# Shaping a nanobody against a putative pterin-4-alpha-carbinolamine dehydratase

The target is a putative pterin-4-alpha-carbinolamine dehydratase, or possibly one domain of it.

Target sequence: MMRLSETEITEELKKIEGWAIKDNKLHKEFQFDSFNQAFGFMTRAAMEIEKMNHHPEWFNVYNRITVDLTTHDAGGITNNDINLARILNSLV

Starting nanobody: QVQLVESGGGLVQAGGSLRLSCAASGFTVSNNDMHWYRQAPGKEREWVAAIFSRSGETHYADSVKGRFTISRDNAKNTVYLQMNSLKPEDTAVYYCNVLLAGRGISLGNYWGQGTQVTVSS

Here is the predicted structure of the unmutated complex.
């Protein structure tokens, strides 16, 4: 669990669609057709999050979900954050 | 059952070209981000290229940008890597990769068996 450098993060962002660095966290907004679809996404995501024991900061309003990823113990972005971003993309 | 099968590798002179194929089954290529990785002997596996499912955008490692092109044929459920201006340092086993989750598929990275590319100087 090592904090990634800016260069390492930039290279990893090439591999994960729609994520960016915002306020020193990985950031993405997901939008769905309905609340039910957004909530269903969060439910499926929560099962994978529980398995990896690495939790996002996320916020839901209606059909939109804003996600910010960081590793508090490392004071920055780690491979755990990158891996969760990839998982969230695969669940859309 | 998820399966990825790479082909098209071989021995080629520096400056030459090869086209690699990755035939996929058990999931739909157009619905998933698809990647190529490579691994040279004694080295860690390194990322080479990606094609994103939603946008269709392609991205490349700096070492191959401008020389390699990833593409897909959705009707054949197949991903390609066109490799031009090959160099000896491109010598590696090339792997196709997808990250899948949910719906009766175990979360994880799925890999093919790889195809050997050897570039002679």
């Amino acid at each position: 669990m090592m904090r990634l450098s800016e260069t390492e993060i930039t290279e990893e962002l090439k591999k994960i669609e729609g994520w960016a660095i915002k306020d020193n966290k990985l950031h993405k907004e997901f939008q769905f057709d309905s609340f039910n679809q957004a909530f269903g996404f969060m439910t499926r995501a929560a099962m994978e999050i529980e398995k990896m024991n690495h939790h996002p900061e996320w916020f839901n309003v209606y059909n939109r979900i804003t996600v910010d990823l960081t590793t508090h113990d490392a004071g920055g972005i780690t491979n755990n954050d990158i891996n969760l971003a990839r998982i969230l993309n695969s669940l859309v | 059952q998820v399966q990825l099968v790479e082909s098209g590798g071989g021995l080629v002179q520096a400056g030459g070209s090869l086209r690699l194929s990755c035939a996929a089954s058990g999931f739909t290529v157009s619905n998933n981000d698809m990647h190529w990785y490579r691994q040279a002997p004694g080295k860690e596996r390194e990322w080479v290229a990606a094609i994103f499912s939603r946008s269709g955008e392609t991205h490349y490692a700096d070492s191959v940008k401008g020389r390699f092109t990833i593409s897909r044929d959705n009707a054949k459920n197949t991903v390609y890597l066109q490799m031009n201006s090959l160099k000896p340092e491109d010598t590696a086993v090339y792997y196709c990769n997808v990250l899948l989750a949910g719906r009766g598929i175990s979360l994880g990275n799925y890999w093919g068996q790889g195809t050997q590319v050897t570039v002679s100087s």

The site is mostly helical. One patch contains target Glu11, Lys14 and Lys15, followed by the loop residues Ile16 and Glu17, and faces the nanobody's CDR1, CDR2 and framework. The other faces CDR3 and brings target Glu48 and Lys51 together with Arg86, Ile87, Ser90 and Leu91.

All structures and outcomes here come from computation, not measurement. Residues are numbered sequentially along each chain, not by an antibody scheme. Each design is made from and compared with the baseline, the best design so far.

## Contacts across the three CDRs

Problem: What happens to binding if we go with F52L+L107Y?

Solution: Predicted binding gets much weaker. In the baseline, binder Phe52 rests against target Lys15, Ile16 and Glu17, and binder Leu107 against target Glu48 and Ile87. The variant cannot be placed reliably, and neither mutation can be blamed alone.

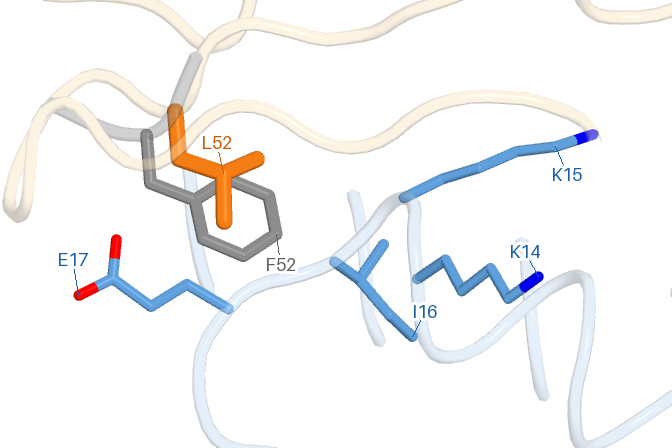
F52L beside target Lys14, Lys15, Ile16 and Glu17, with the old side chain gray, the new one orange and target residues blue. Each close-up shows one of several predicted models, with close polar atoms joined by dashes; the discussion ignores those that don't recur across predictions.

Problem: Is H35D predicted to strengthen or weaken binding?

Solution: It is predicted to weaken it greatly. Binder His35 in CDR1 lies against target Lys15, and with aspartate no dependable binding arrangement emerges. An acid near a lysine looks attractive, but the ring's fit may matter more than charge.

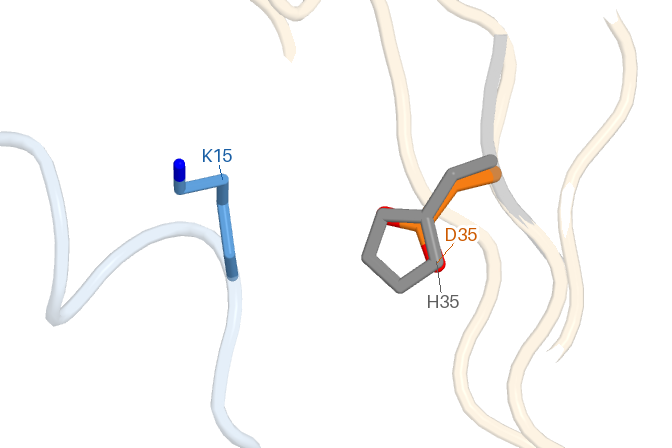
H35D beside target Lys15.

Problem: Can you tell whether A101V+L107F damages the interface?

Solution: Predicted binding holds about level. Binder Ala101 only grazes target Ser90 and Leu91, whereas valine presses against both, plus Glu48 and Ile87. Binder Phe107 keeps leucine's partners. The extra nonpolar contact brings no evident net gain, so the starting design remains the baseline.

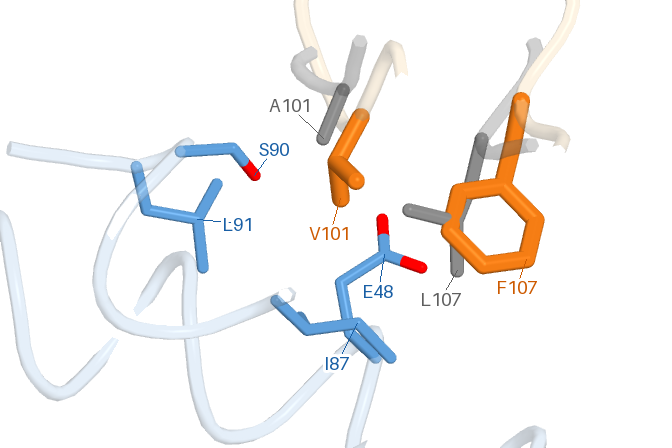
A101V+L107F among target Glu48, Ile87, Ser90 and Leu91.

Problem: How is binding affected by L107S?

Solution: Positively, by prediction. Binder Leu107 in CDR3 leans on target Glu48 and Ile87, while serine hydrogen-bonds to Glu48. That glutamate also gains packing from binder Ala101 and a bond from the Gly102 backbone, and binder Asn97 now bonds to target Arg86. A small hydroxyl group plausibly suits the carboxylate and lets the loop settle around it. L107S joins the baseline.

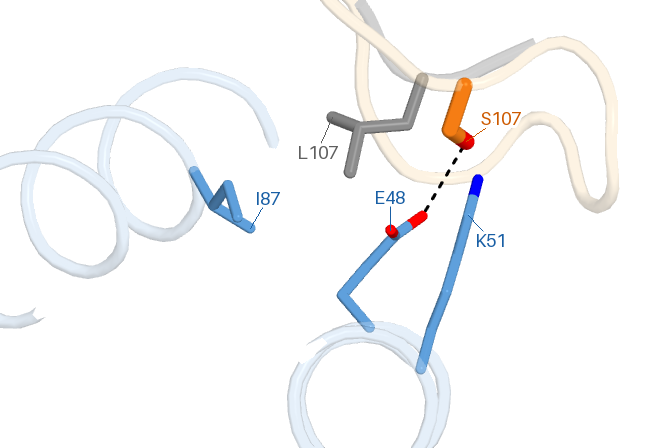
L107S beside target Glu48, Lys51 and Ile87.

## Around target Arg86 and Lys15

Problem: Is H35W+L99N an upgrade?

Solution: No, it is a large predicted downgrade, with no trustworthy model of the complex. In the baseline, binder His35 meets target Lys15, while binder Leu99 in CDR3 lies against target Arg86 and Ile87 and bonds through its backbone to Ser90. Added bulk at 35, added polarity at 99, or both could be responsible.

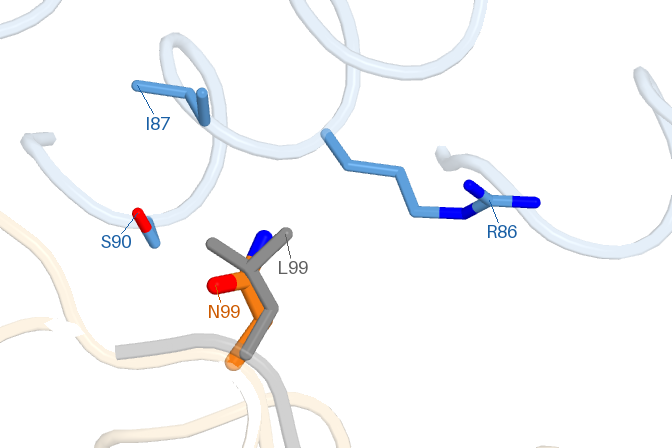
L99N beside target Arg86, Ile87 and Ser90.

Problem: True or false: L99R makes the nanobody a weaker binder.

Solution: True, it is predicted to be far weaker. No reliable placement is found, but arginine would bring a long, positive side chain to where leucine touches target Arg86 and Ile87. Repulsion and poor fit are both plausible.

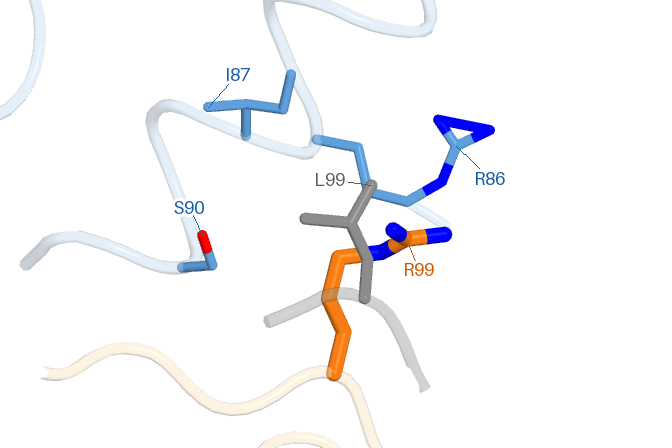
L99R beside target Arg86, Ile87 and Ser90.

Problem: What happens to binding with N109K?

Solution: Very little; predicted binding is roughly unchanged. Binder Asn109 in CDR3 hydrogen-bonds to target Arg86, and lysine replaces that bond with a nearby like charge. The contacts do not explain why this is tolerated, and the mutation is not kept.

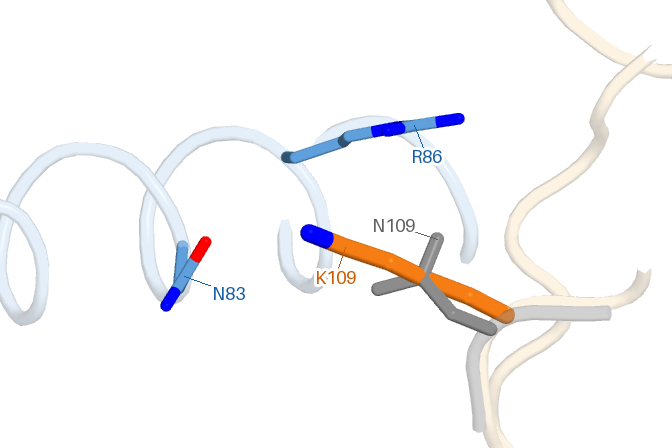
N109K beside target Asn83 and Arg86.

Problem: Is H35T+S55R expected to strengthen or weaken binding?

Solution: It is expected to weaken it sharply. Binder His35 contacts target Lys15, and binder Ser55 in CDR2 holds target Glu17 through backbone and side-chain hydrogen bonds. Arginine could in principle pair with that glutamate, but the double mutant has no convincing bound position in which to check.

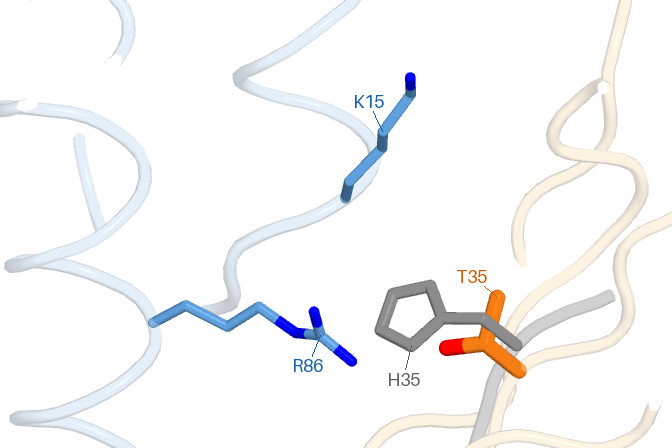
H35T beside target Lys15 and Arg86.

Problem: Would you say D33Y+L99H damages the interface?

Solution: Yes, predicted binding suffers badly. Binder Asp33 in CDR1 sits near the likewise negative target Glu17, so removing its charge looks harmless. However, histidine also replaces the binder leucine that covers target Arg86 and Ile87. The complex is too uncertain to interpret, and the two effects cannot be separated.

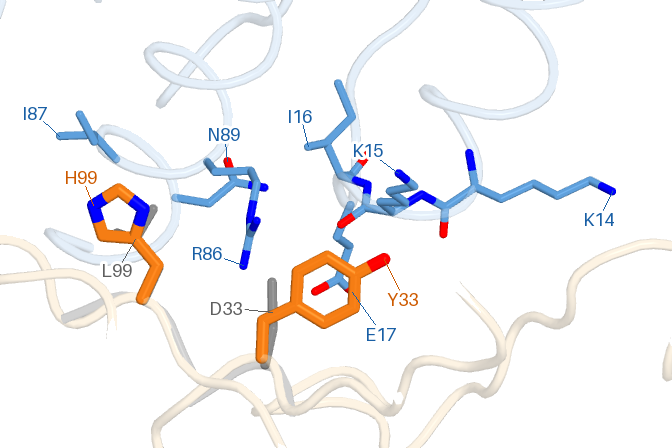
D33Y+L99H laid onto the baseline's pose, with target Lys14 to Glu17, Arg86, Ile87 and Asn89.

## CDR2 and the body of CDR3

Problem: How is binding affected by S55N+G102M?

Solution: Very negatively, in the prediction. Binder Asn55 loses both of serine's bonds to target Glu17, although binder Arg54 gains a salt bridge there. Binder Met102 keeps the backbone bond to target Glu48 and adds packing against Arg44, Met47 and Leu91. The lost serine bonds, or glycine's lost flexibility, may outweigh these gains.

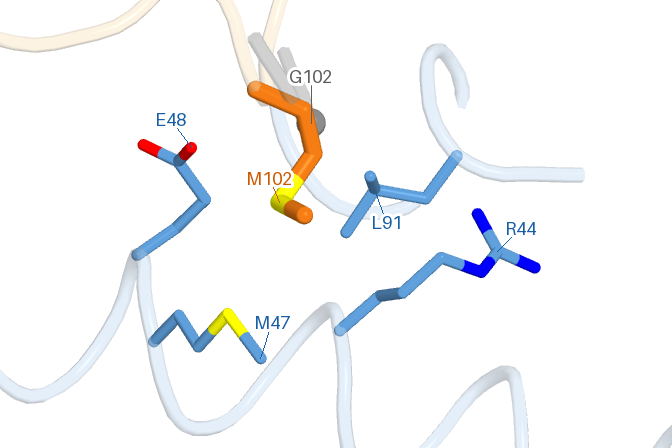
G102M among target Arg44, Met47, Glu48 and Leu91.

Problem: Is L99V an upgrade?

Solution: No, it is a predicted downgrade. Valine still touches target Arg86 and Ile87, but the backbone bond to Ser90 goes, as does the one from binder Gly102 to target Glu48. New bonds from binder His35 and Tyr37 to target Arg86 do not make up the difference. Leucine's length and shape seem to matter as well as its nonpolar character.

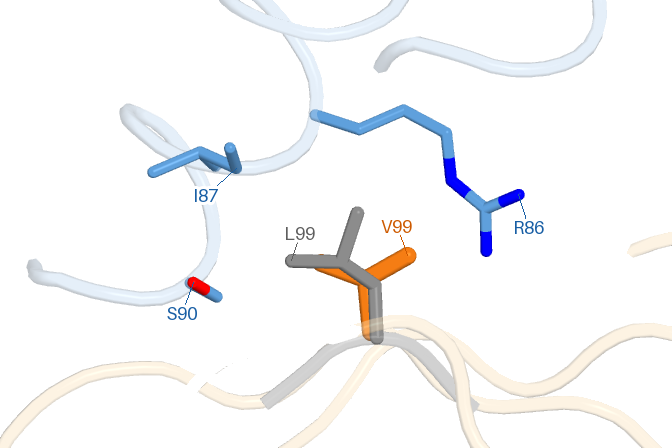
L99V beside target Arg86, Ile87 and Ser90.

Problem: True or false: F52Y+R103L makes the nanobody a weaker binder.

Solution: False, it is predicted to be stronger. Where binder Phe52 lies across target Lys15, Ile16 and Glu17, tyrosine packs against Lys14 and Glu17 and hydrogen-bonds to the Lys14 backbone. Binder Trp47 gains contact with target Glu11, while binder Ser55 loses its backbone bond to target Glu17. Binder position 103 only brushes target Glu48 before and after. The new hydroxyl is a tempting explanation, but neither mutation is tested alone. Both enter the baseline.

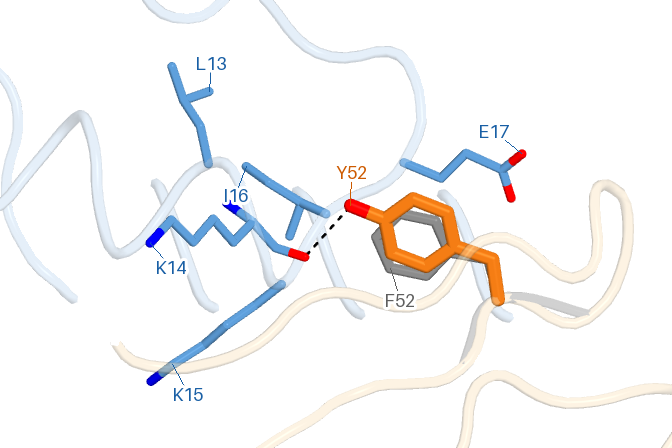
F52Y beside target Leu13 to Glu17.

## The CDR3 backbone along target Glu48, Lys51 and Ser90

Problem: What happens to binding if we choose A101H?

Solution: Predicted binding falls steeply. Binder Ala101 nestles against target Glu48 and Leu91, with its backbone bonded to Ser90. Histidine makes its own bonds to Glu48 and Ser90, but binder Leu99, Gly102 and Gly104 lose their backbone bonds to target Ser90, Glu48 and Lys51, respectively. The ring probably displaces the loop.

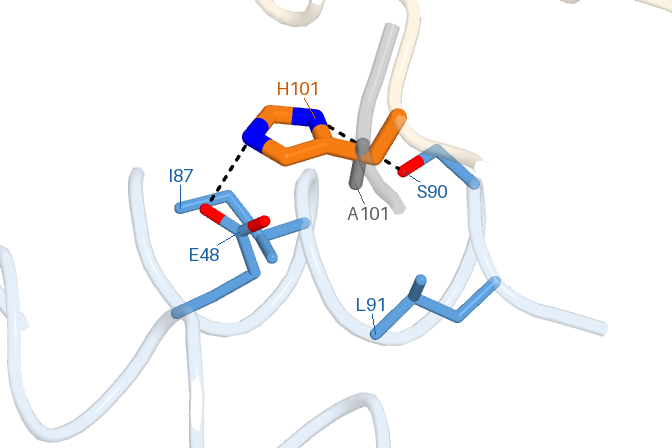
A101H among target Glu48, Ile87, Ser90 and Leu91.

Problem: Is S53P+G104S predicted to strengthen or weaken binding?

Solution: It is predicted to weaken it severely. Binder Ser53 in CDR2 has no lasting contact, and proline merely skims target Glu17. Binder Ser104 loses glycine's backbone bond to target Lys51. Binder Leu103 picks up target Met47, but binder Leu99 and Ala101 lose their bonds to target Ser90. This suggests a shifted CDR3, though either mutation could contribute.

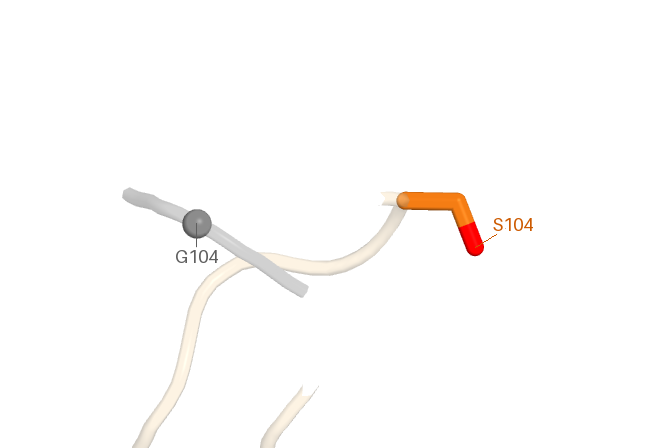
G104S with the old binder laid onto the new pose and no target residue close enough to draw.

Problem: Can you tell whether L100P damages the interface?

Solution: Yes, binding is expected to suffer greatly. Both leucine and proline at binder position 100 scarcely reach target Ser90. Yet the flanking Leu99 and Ala101 lose their backbone bonds to it, and Ala101 moves its packing from target Glu48 to Ser90. Proline's constrained backbone likely repositions its neighbours.

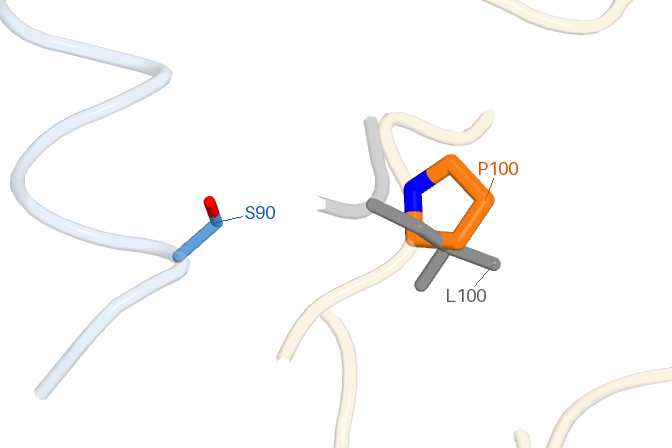
L100P beside target Ser90.

Problem: How is binding affected by L100S+A101R?

Solution: The modelled effect is strongly negative. Binder Ser100 has no stable contact, and Arg101 still touches target Leu91 but brings positive charge near target Arg44. The backbone bonds from binder positions 99, 101, 102 and 104 disappear. New bonds from binder Ser55 and Ser107 apparently cannot replace them.

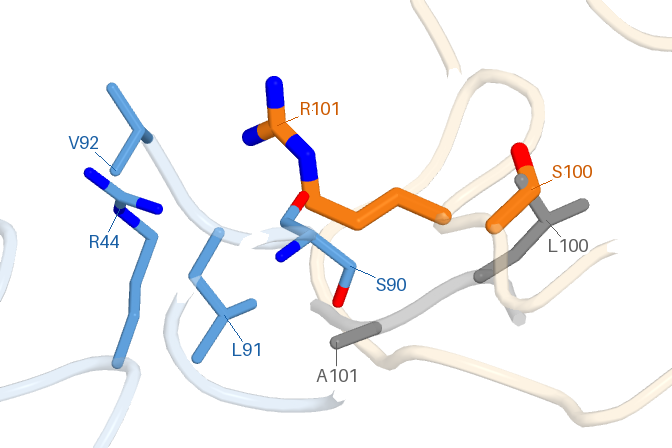
L100S+A101R with the old binder laid onto the new pose, near target Arg44, Ser90, Leu91 and Val92.

Problem: Is G102S an upgrade?

Solution: No, it is a major predicted downgrade. Binder Gly102 bonds through its backbone to target Glu48, whereas serine only grazes Glu48 and Lys51. The backbone bonds of binder Leu99, Ala101 and Gly104 go too. Glycine may favor a turn that is harder to adopt with a side chain.

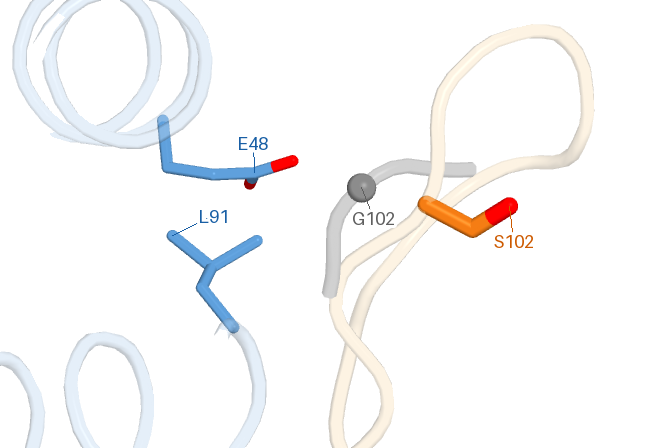
G102S beside target Glu48 and Leu91.

## Facing the target's basic side chains

Problem: True or false: H35E+S55Y makes the nanobody a weaker binder.

Solution: True, computed binding is far weaker. The mutations replace binder His35 against target Lys15 and binder Ser55, which bonds to target Glu17, and no credible complex results. This echoes H35D, although the tyrosine may share responsibility.

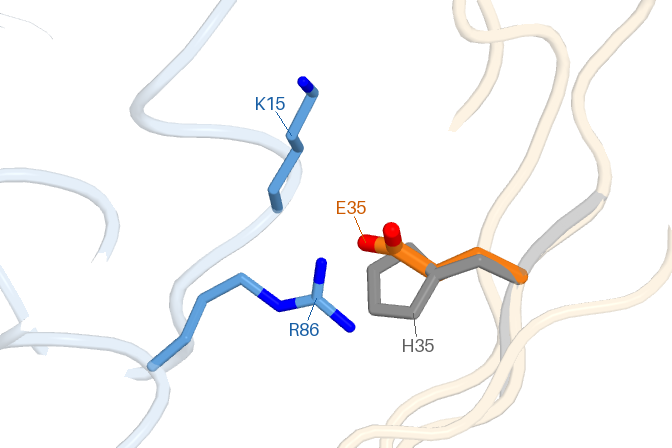
H35E laid onto the baseline's pose, beside target Lys15 and Arg86.

Problem: What happens to binding if we go with G104D+N109E?

Solution: Predicted binding gets weaker. Binder Glu109 turns the hydrogen bond with target Arg86 into a salt bridge, but binder Asp104 loses glycine's hold on target Lys51. As with S53P+G104S, binder Leu103 meets target Met47 and both backbone bonds to target Ser90 vanish. That shared pattern implicates the loss of Gly104 without proving it.

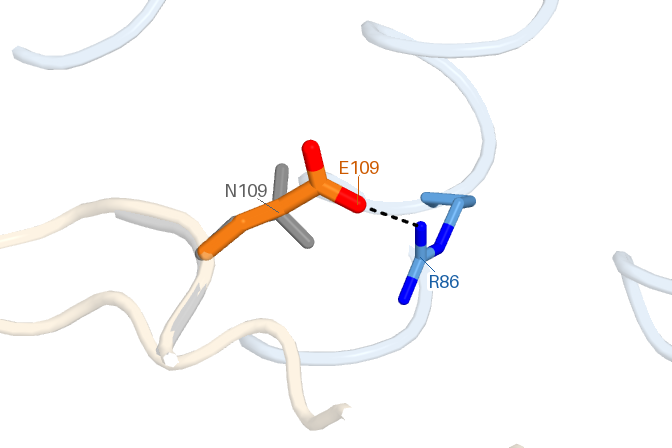
N109E beside target Arg86.

## What this target wants from a binder

The best design carries F52Y+R103L+L107S and is predicted to bind far better than the start, with a confidently modelled interface.

Final nanobody: QVQLVESGGGLVQAGGSLRLSCAASGFTVSNNDMHWYRQAPGKEREWVAAIYSRSGETHYADSVKGRFTISRDNAKNTVYLQMNSLKPEDTAVYYCNVLLAGLGISSGNYWGQGTQVTVSS

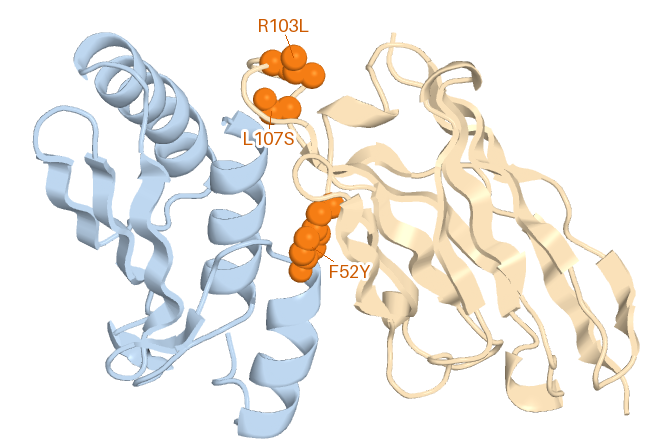
The whole final complex, with the target pale blue, the binder pale orange and the F52Y+R103L+L107S side chains as orange spheres.

Against target Lys14 to Glu17, the predictions favor rings supported by polar contacts. Binder His35, Trp47, Tyr52 and His59 lie along the two lysines, with Tyr52 also bonding to the target backbone. Binder Ser55 offers a hydroxyl to target Glu17, and binder Asp62 forms a salt bridge with target Lys14.

In CDR3, they favor leucine at 99 against target Arg86 and Ile87, and a small, polar serine at 107 facing target Glu48. A compact residue at 101 and glycines at 102 and 104 appear to let the backbone bond to target Ser90, Glu48 and Lys51. Binder position 109 is more forgiving, accepting asparagine or lysine.

The predictions argue against replacing binder His35 or Leu99, putting proline at 100, or adding a large side chain at 101. Above all, they disfavor new side-chain contacts that come at the cost of CDR3's backbone hydrogen bonds.